Designing a minibinder against a pyridoxamine 5'-phosphate oxidase family protein

Our target was a pyridoxamine 5'-phosphate oxidase family protein from an Actinomycetota bacterium, possibly just one domain of it.

Here is the target sequence: MMIELSKETVLETLDPAECRRLLSTAVVGRVGLVVGDLAYVLPVNYALAADLVVFRTAQGSAFDRLARDRALTFEIDHVDPGFHAGWSVMAIGWGIGLEDHIAPEALHALQLRPWGMGSIPGWVGIRIDELTGRRIIALPRGMP

The site combined a helical stretch from R20 to T25, the strand and loop residues from Y46 to L52, and a region from I102 to R113 containing a second helix. It offered charges, nonpolar patches and exposed backbone.

We started from this 63-residue minibinder: MSERAKGELESEFEQAGNNKKKLIKLVKKINPLIEYYVDAGDPESVGFLQELQSDVMERLMKL

Co-folded model of the target and the binder:
Amino acid sequence: MMIELSKETVLETLDPAECRRLLSTAVVGRVGLVVGDLAYVLPVNYALAADLVVFRTAQGSAFDRLARDRALTFEIDHVDPGFHAGWSVMAIGWGIGLEDHIAPEALHALQLRPWGMGSIPGWVGIRIDELTGRRIIALPRGMP
Amino acid sequence: MSERAKGELESEFEQAGNNKKKLIKLVKKINPLIEYYVDAGDPESVGFLQELQSDVMERLMKL
């Protein structure tokens, strides 16, 4: 669905295939989760594995525990200089621990950077249930 | 990233089959290429490499 914001810009709704394509083009995103009345947003380095967004935690940390067995959101975006155009993709899914599903050697081969120091790695994947995305497009000047 | 380089990686993935050791080696080979193309500002090459890495990881998950 396309929602026109103004005569000079257009908001385009992205289909899931384009959302997936854009998801593959970045290496940093933001994990969202709710604890009590507060939403927490944390940036992570990520990789893709099938329908999983894979990121690394500090095993046993609060984030590690809270990201498992619950609904999570994940977001990436790009905004051009001047903020005239850009896009965003959001995934909604279920956080799962990967230690029992993917061999440790394969997880380590991803070379993901942790959000902590000196800790034993935790591995979480967001199994994607829904991808949504939007693009803001600047309209060409002088078009009839 | 050249079409020949993409084809060589795709061939390596196909030839690895279900060999876990070769698949893990391929993930390790892909990662520094992702870093290189991120630094180069080439999101299309990053996209190809991350999708290939995703496919390699998917196969590893089934073994």

The binder's second helix lay against target E105, A109, L110 and Q111, with one contact farther along at target V27. Its third helix ran from target T25 and S24, past R20, to A49, L52 and I102. Each round mutated the best design so far, the incumbent, and was judged against it. Every structure and outcome here was computed, and none was checked by experiment.

Round 1. The Q15K variant was predicted to associate with the target about as readily as the incumbent. Position 15 sat on the binder's first helix, where neither glutamine nor lysine made steady contact with the target. The added charge apparently had nothing to act on, and we kept the starting design.

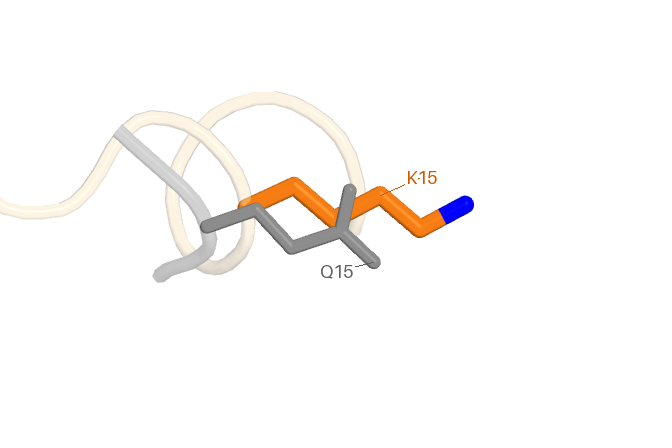
Q15K is shown with no target residue near enough to draw; in these close-ups the old side chain is gray, the new one orange and target residues blue. These views use one predicted model apiece and draw its polar contacts as dashes; only those that persist from model to model count as bonds in the text.

Round 2. The predicted effect of E51D on binding was severely detrimental. On the binder's third helix, E51 had formed a salt bridge with target R20 and rested against target S24. Aspartate keeps the charge but is a carbon shorter, so reach may have mattered. The variant could not be placed confidently on the target, however, which left that idea untested. We dropped it.

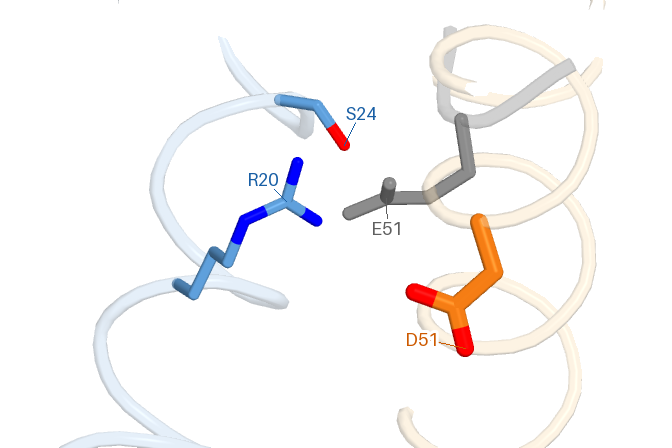
E51D is shown beside target R20 and S24.

Round 3. Compared with the incumbent, the binder carrying N31S showed a gain in predicted affinity. On the second helix, N31 had hydrogen-bonded to the backbone of target L110 and leaned on Q111. Serine kept those contacts and also bonded to the backbone of target A109. Binder K28 gained a backbone hydrogen bond with target Q111, while binder Q50 lost its bond to the backbone of target S24. The compact hydroxyl seemed to fit the end of the target helix better than the amide, and N31S became the incumbent.

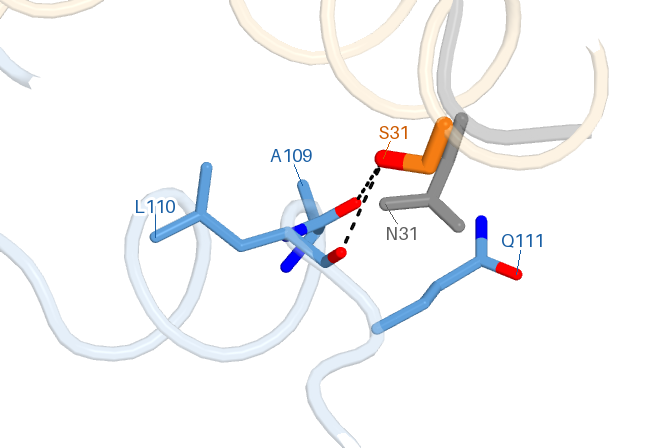
N31S is shown with target A109, L110 and Q111.

Round 4. On our prediction, M57L would make binding much weaker. From the third helix, M57 had spanned a nonpolar patch of target A49, A106 and L110, whereas leucine missed A106. The bond from binder K28 to target Q111 also went, although binder Q50 regained its bond to target S24. Methionine is long and flexible, and the shorter, branched leucine probably could not fill the same space. Methionine stayed.

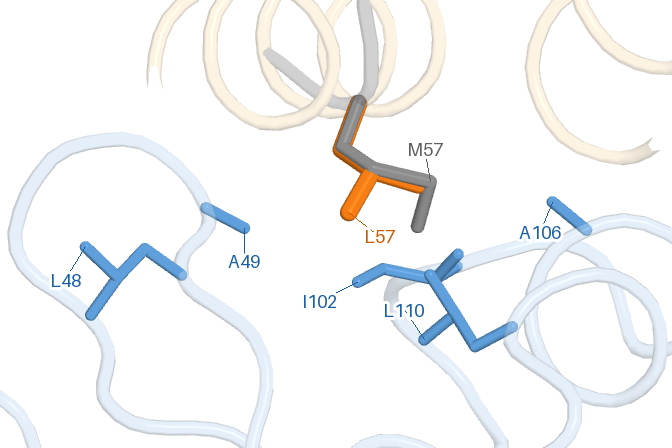
M57L is shown among target L48, A49, I102, A106 and L110.

Round 5. G47T underperformed the incumbent in the calculation. Glycine at this third-helix position had only grazed target S24 and T25. Threonine brushed those residues and target R21 without settling against any of them. Its branch at the beta carbon is awkward in a helix, so it may have carried a cost with no packing to repay it. We did not keep it.

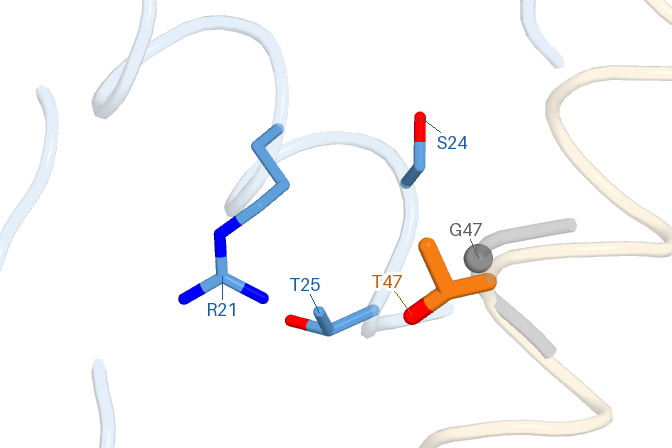
G47T is shown near target R21, S24 and T25.

Round 6. The G47A variant was predicted to associate more readily than the incumbent. Alanine turned glycine's glancing contact into real packing against target S24 and T25. Nearby, binder E44 gained a salt bridge with target R21, and binder E51 a hydrogen bond to target S24. A methyl group plausibly filled a shallow gap while steadying the helix. The incumbent now carried N31S+G47A.

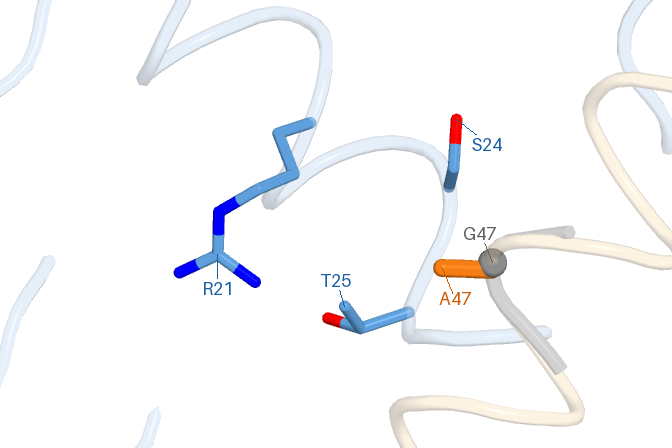
G47A is shown near target R21, S24 and T25.

Round 7. The modelled effect of S31N, which restored the original residue, was strongly detrimental. Asparagine still contacted target L110 and Q111, but gave up serine's hydrogen bond to the backbone of target A109. The links from binder K28 to target Q111 and from binder E44 to target R21 disappeared too. The preference for serine thus held with A47 present, and S31 stayed.

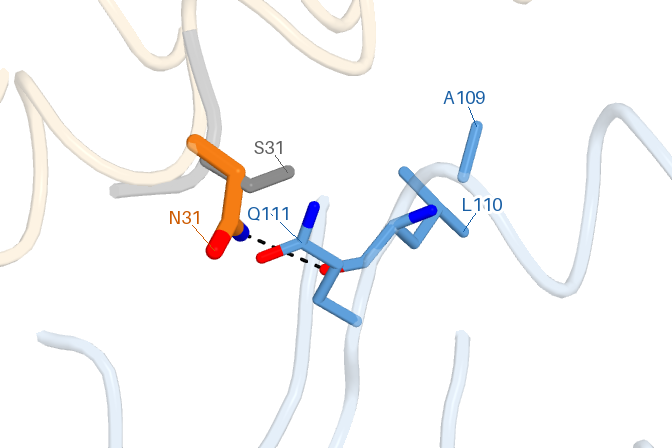
S31N is shown with target A109, L110 and Q111.

Round 8. Relative to the incumbent, I24D brought a large loss of predicted affinity. On the second helix, I24 had lain against target E105 and A106; with aspartate, no reliable binding arrangement emerged. Replacing a nonpolar contact with a negative charge next to a glutamate would be expected to cost packing and add repulsion, though we could only infer this. We kept isoleucine.

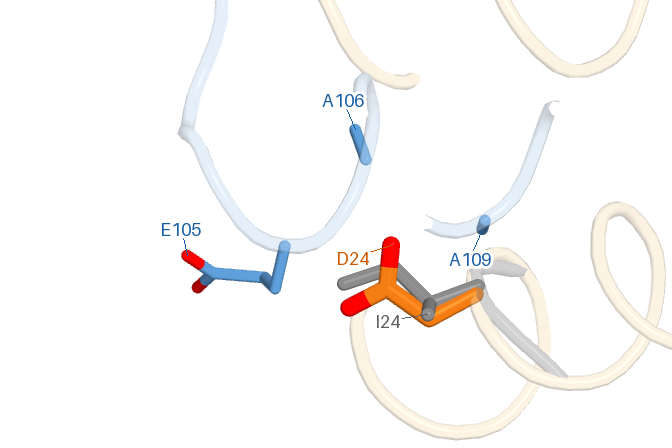
The I24D variant is laid onto the earlier design's pose, beside target E105, A106 and A109.

Round 9. By this prediction, E35P would leave binding about the same. Glutamate on the second helix had formed a salt bridge with target R113, while proline made no lasting contact. Binder S31 traded its bond to the backbone of target L110 for packing there and a hydrogen bond to target Q111. Binder P43 lost touch with target T25, and binder E44 with target R21. Either these lost contacts were worth little or the rearrangement compensated. The incumbent stood.

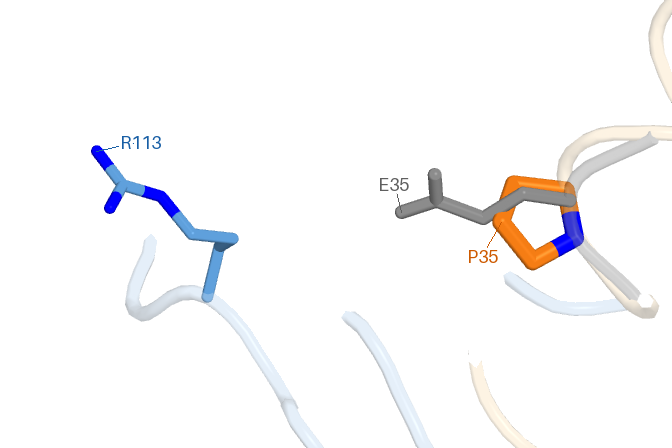
E35P is shown near target R113.

Round 10. E51D, now made on the N31S+G47A design, roughly matched the incumbent in predicted binding. Aspartate kept the salt bridge with target R20 and the hydrogen bond to target S24, but no longer packed on S24, and binder S54 lost its bond to target R20. Recall how badly this mutation had fared in round 2. Perhaps the improved interface could absorb a shorter side chain, though we could not credit S31 or A47 separately. We retained glutamate.

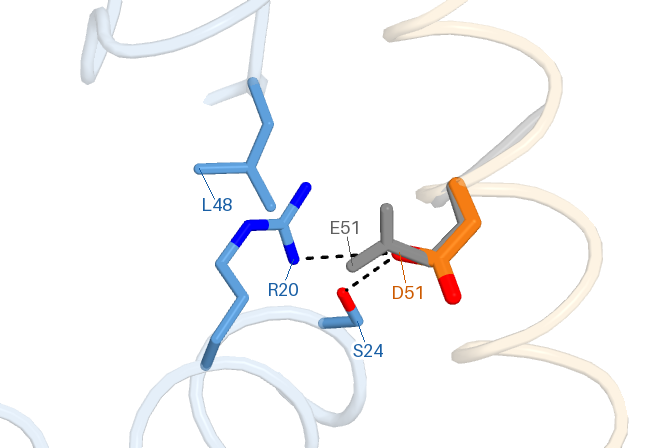
E51D is shown with target R20, S24 and L48.

Round 11. The K20L variant was predicted to associate less readily than the incumbent. Binder K20, on the second helix, had formed a salt bridge with target E105. Leucine found no steady partner, and binder P43 slipped off target T25. This round alone could not separate the loss of lysine from the arrival of leucine. We set the mutation aside.

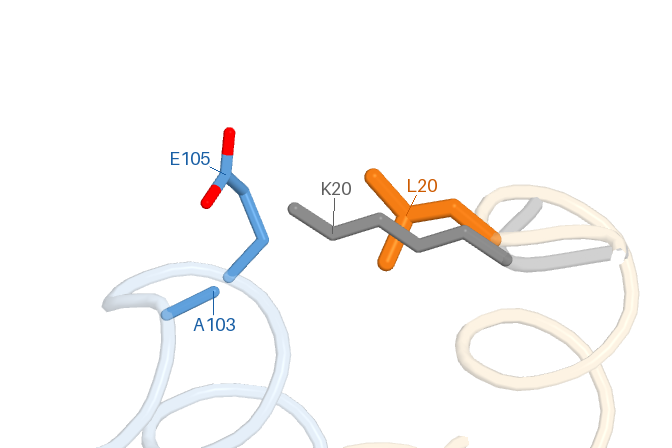
K20L is shown near target A103 and E105.

Round 12. The computed effect of K20A on binding was essentially neutral. Alanine also gave up the salt bridge with target E105 and made no steady contact, so the missing bridge was unlikely to explain the previous round. Something about leucine itself, perhaps its exposed nonpolar bulk, seemed responsible, but the contacts did not settle it. Lysine remained.

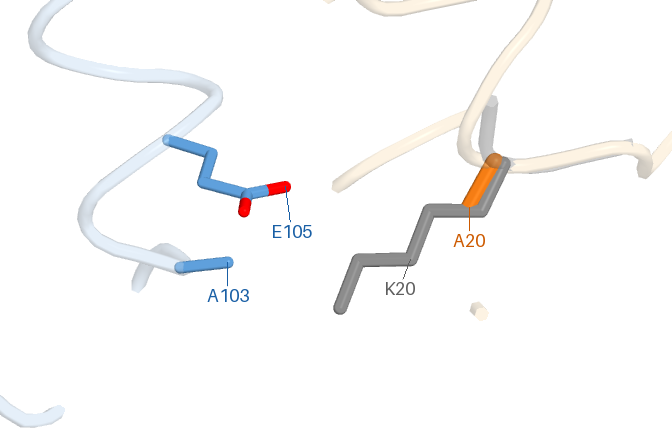
K20A is shown near target A103 and E105.

Round 13. Against the incumbent, the binder carrying A47I showed a loss of predicted affinity. Isoleucine packed on target S24 and T25 as alanine had, but its neighbours suffered: binder P43 lost target T25, E44 lost its bridge to target R21, and E51 stopped packing on target S24. The larger side chain may have propped the helix away. Taken with glycine and threonine, this suggested room for a methyl group and little more, so alanine stayed.

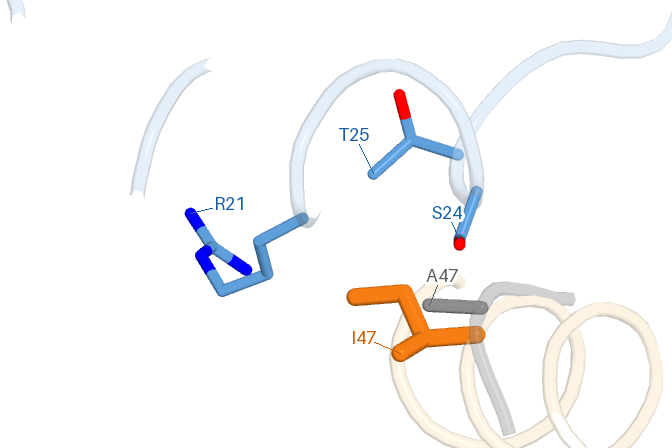
A47I is shown near target R21, S24 and T25.

Round 14. On this prediction, S31L would weaken binding greatly. Serine had hydrogen-bonded to the backbone of target A109 and L110 and rested on Q111, whereas the leucine variant yielded no trustworthy placement. Leucine's side chain is bulkier and cannot hydrogen-bond. Considering asparagine as well, we inferred that this position needed to be both small and polar, and we kept serine.

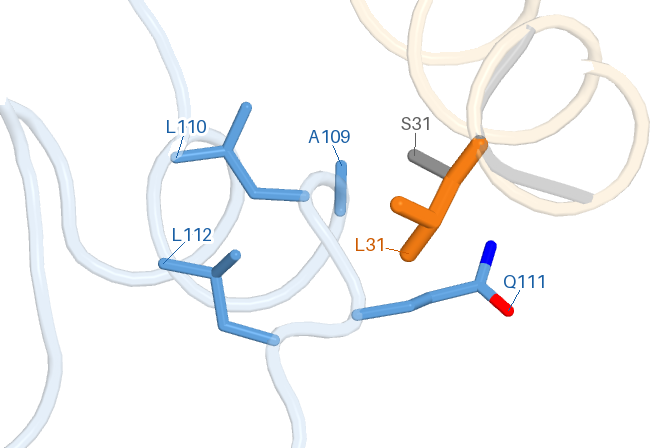
The S31L variant is laid onto the earlier design's pose, beside target A109, L110, Q111 and L112.

Round 15. P32F came out about level with the incumbent in the calculation. Proline, on the second helix, had only skimmed target Q111, and the phenylalanine ring found no steady contact. Binder K28 lost its bond to target Q111 and binder P43 its packing on target T25, so neither contact looked essential alone. We made no change.

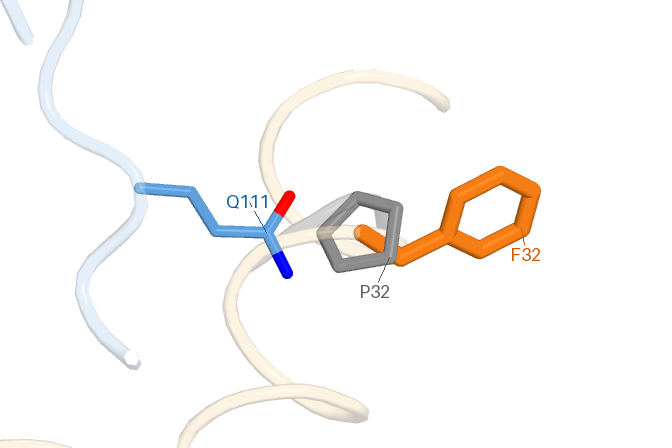
P32F is shown near target Q111.

Round 16. The V38I variant was predicted to associate less readily than the incumbent. At this second-helix position, valine and isoleucine both packed on target V27, and the only contact lost was the bridge from binder E44 to target R21. That bridge had also vanished in the neutral round 9, so the contacts offered no clear explanation. The extra carbon may simply have fitted poorly. Valine stayed.

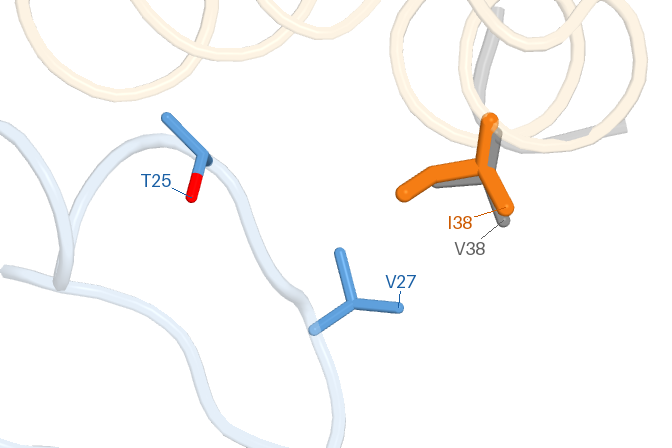
V38I is shown with target T25 and V27.

Round 17. The predicted effect of Q53R on binding was strongly favorable. On the third helix, glutamine had only packed against target L110. Arginine preserved that packing and added a hydrogen bond to the L110 backbone. Its long chain could plausibly lie along the leucine while its positive tip reached a carbonyl at the end of the target helix. The gain came despite losing the bridge from binder E44 to target R21, and Q53R joined the incumbent.

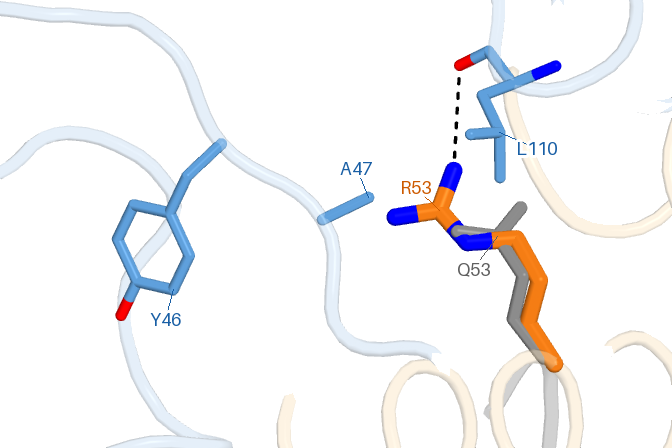
Q53R is shown with target Y46, A47 and L110.

The best design overall carried N31S+G47A+Q53R. It had a confidently modelled interface and was predicted to bind far better than the starting design.

Here is its sequence: MSERAKGELESEFEQAGNNKKKLIKLVKKISPLIEYYVDAGDPESVAFLQELRSDVMERLMKL

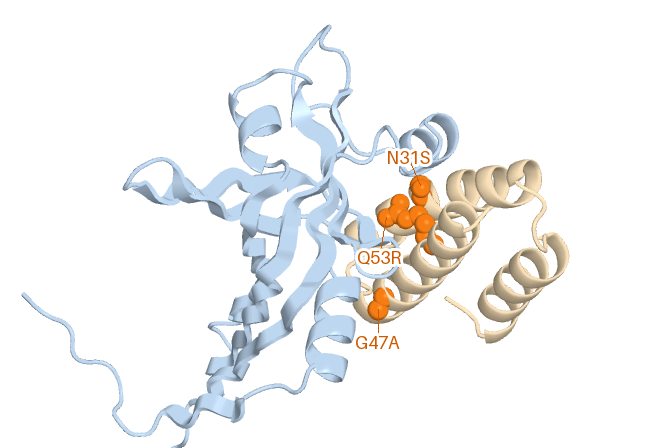
The whole final complex is shown with the target pale blue, the binder pale orange and the side chains that differ from the start as orange spheres.

So what did this target want from a binder? The predictions favored hydrogen bonds to the exposed backbone around target A109 and L110, supplied by a small serine at binder position 31 and a long arginine at 53. They favored well-fitted nonpolar side chains: isoleucine at 24 against target E105 and A106, methionine at 57 across target A49, A106 and L110, valine at 38 against target V27, and alanine at 47 against target S24 and T25. Facing target R20, glutamate was the safer acid at binder position 51, since aspartate was tolerated only in an improved design. Binder positions 15 and 32, and the salt bridges from K20, E35 and E44, appeared to matter less.

The predictions argued against aspartate at binder position 24, larger residues at 31 or 38, beta-branched residues at 47, and leucine at 20 or 57. Overall, they favored side chains sized closely to the surface, with polar groups able to reach the target's backbone.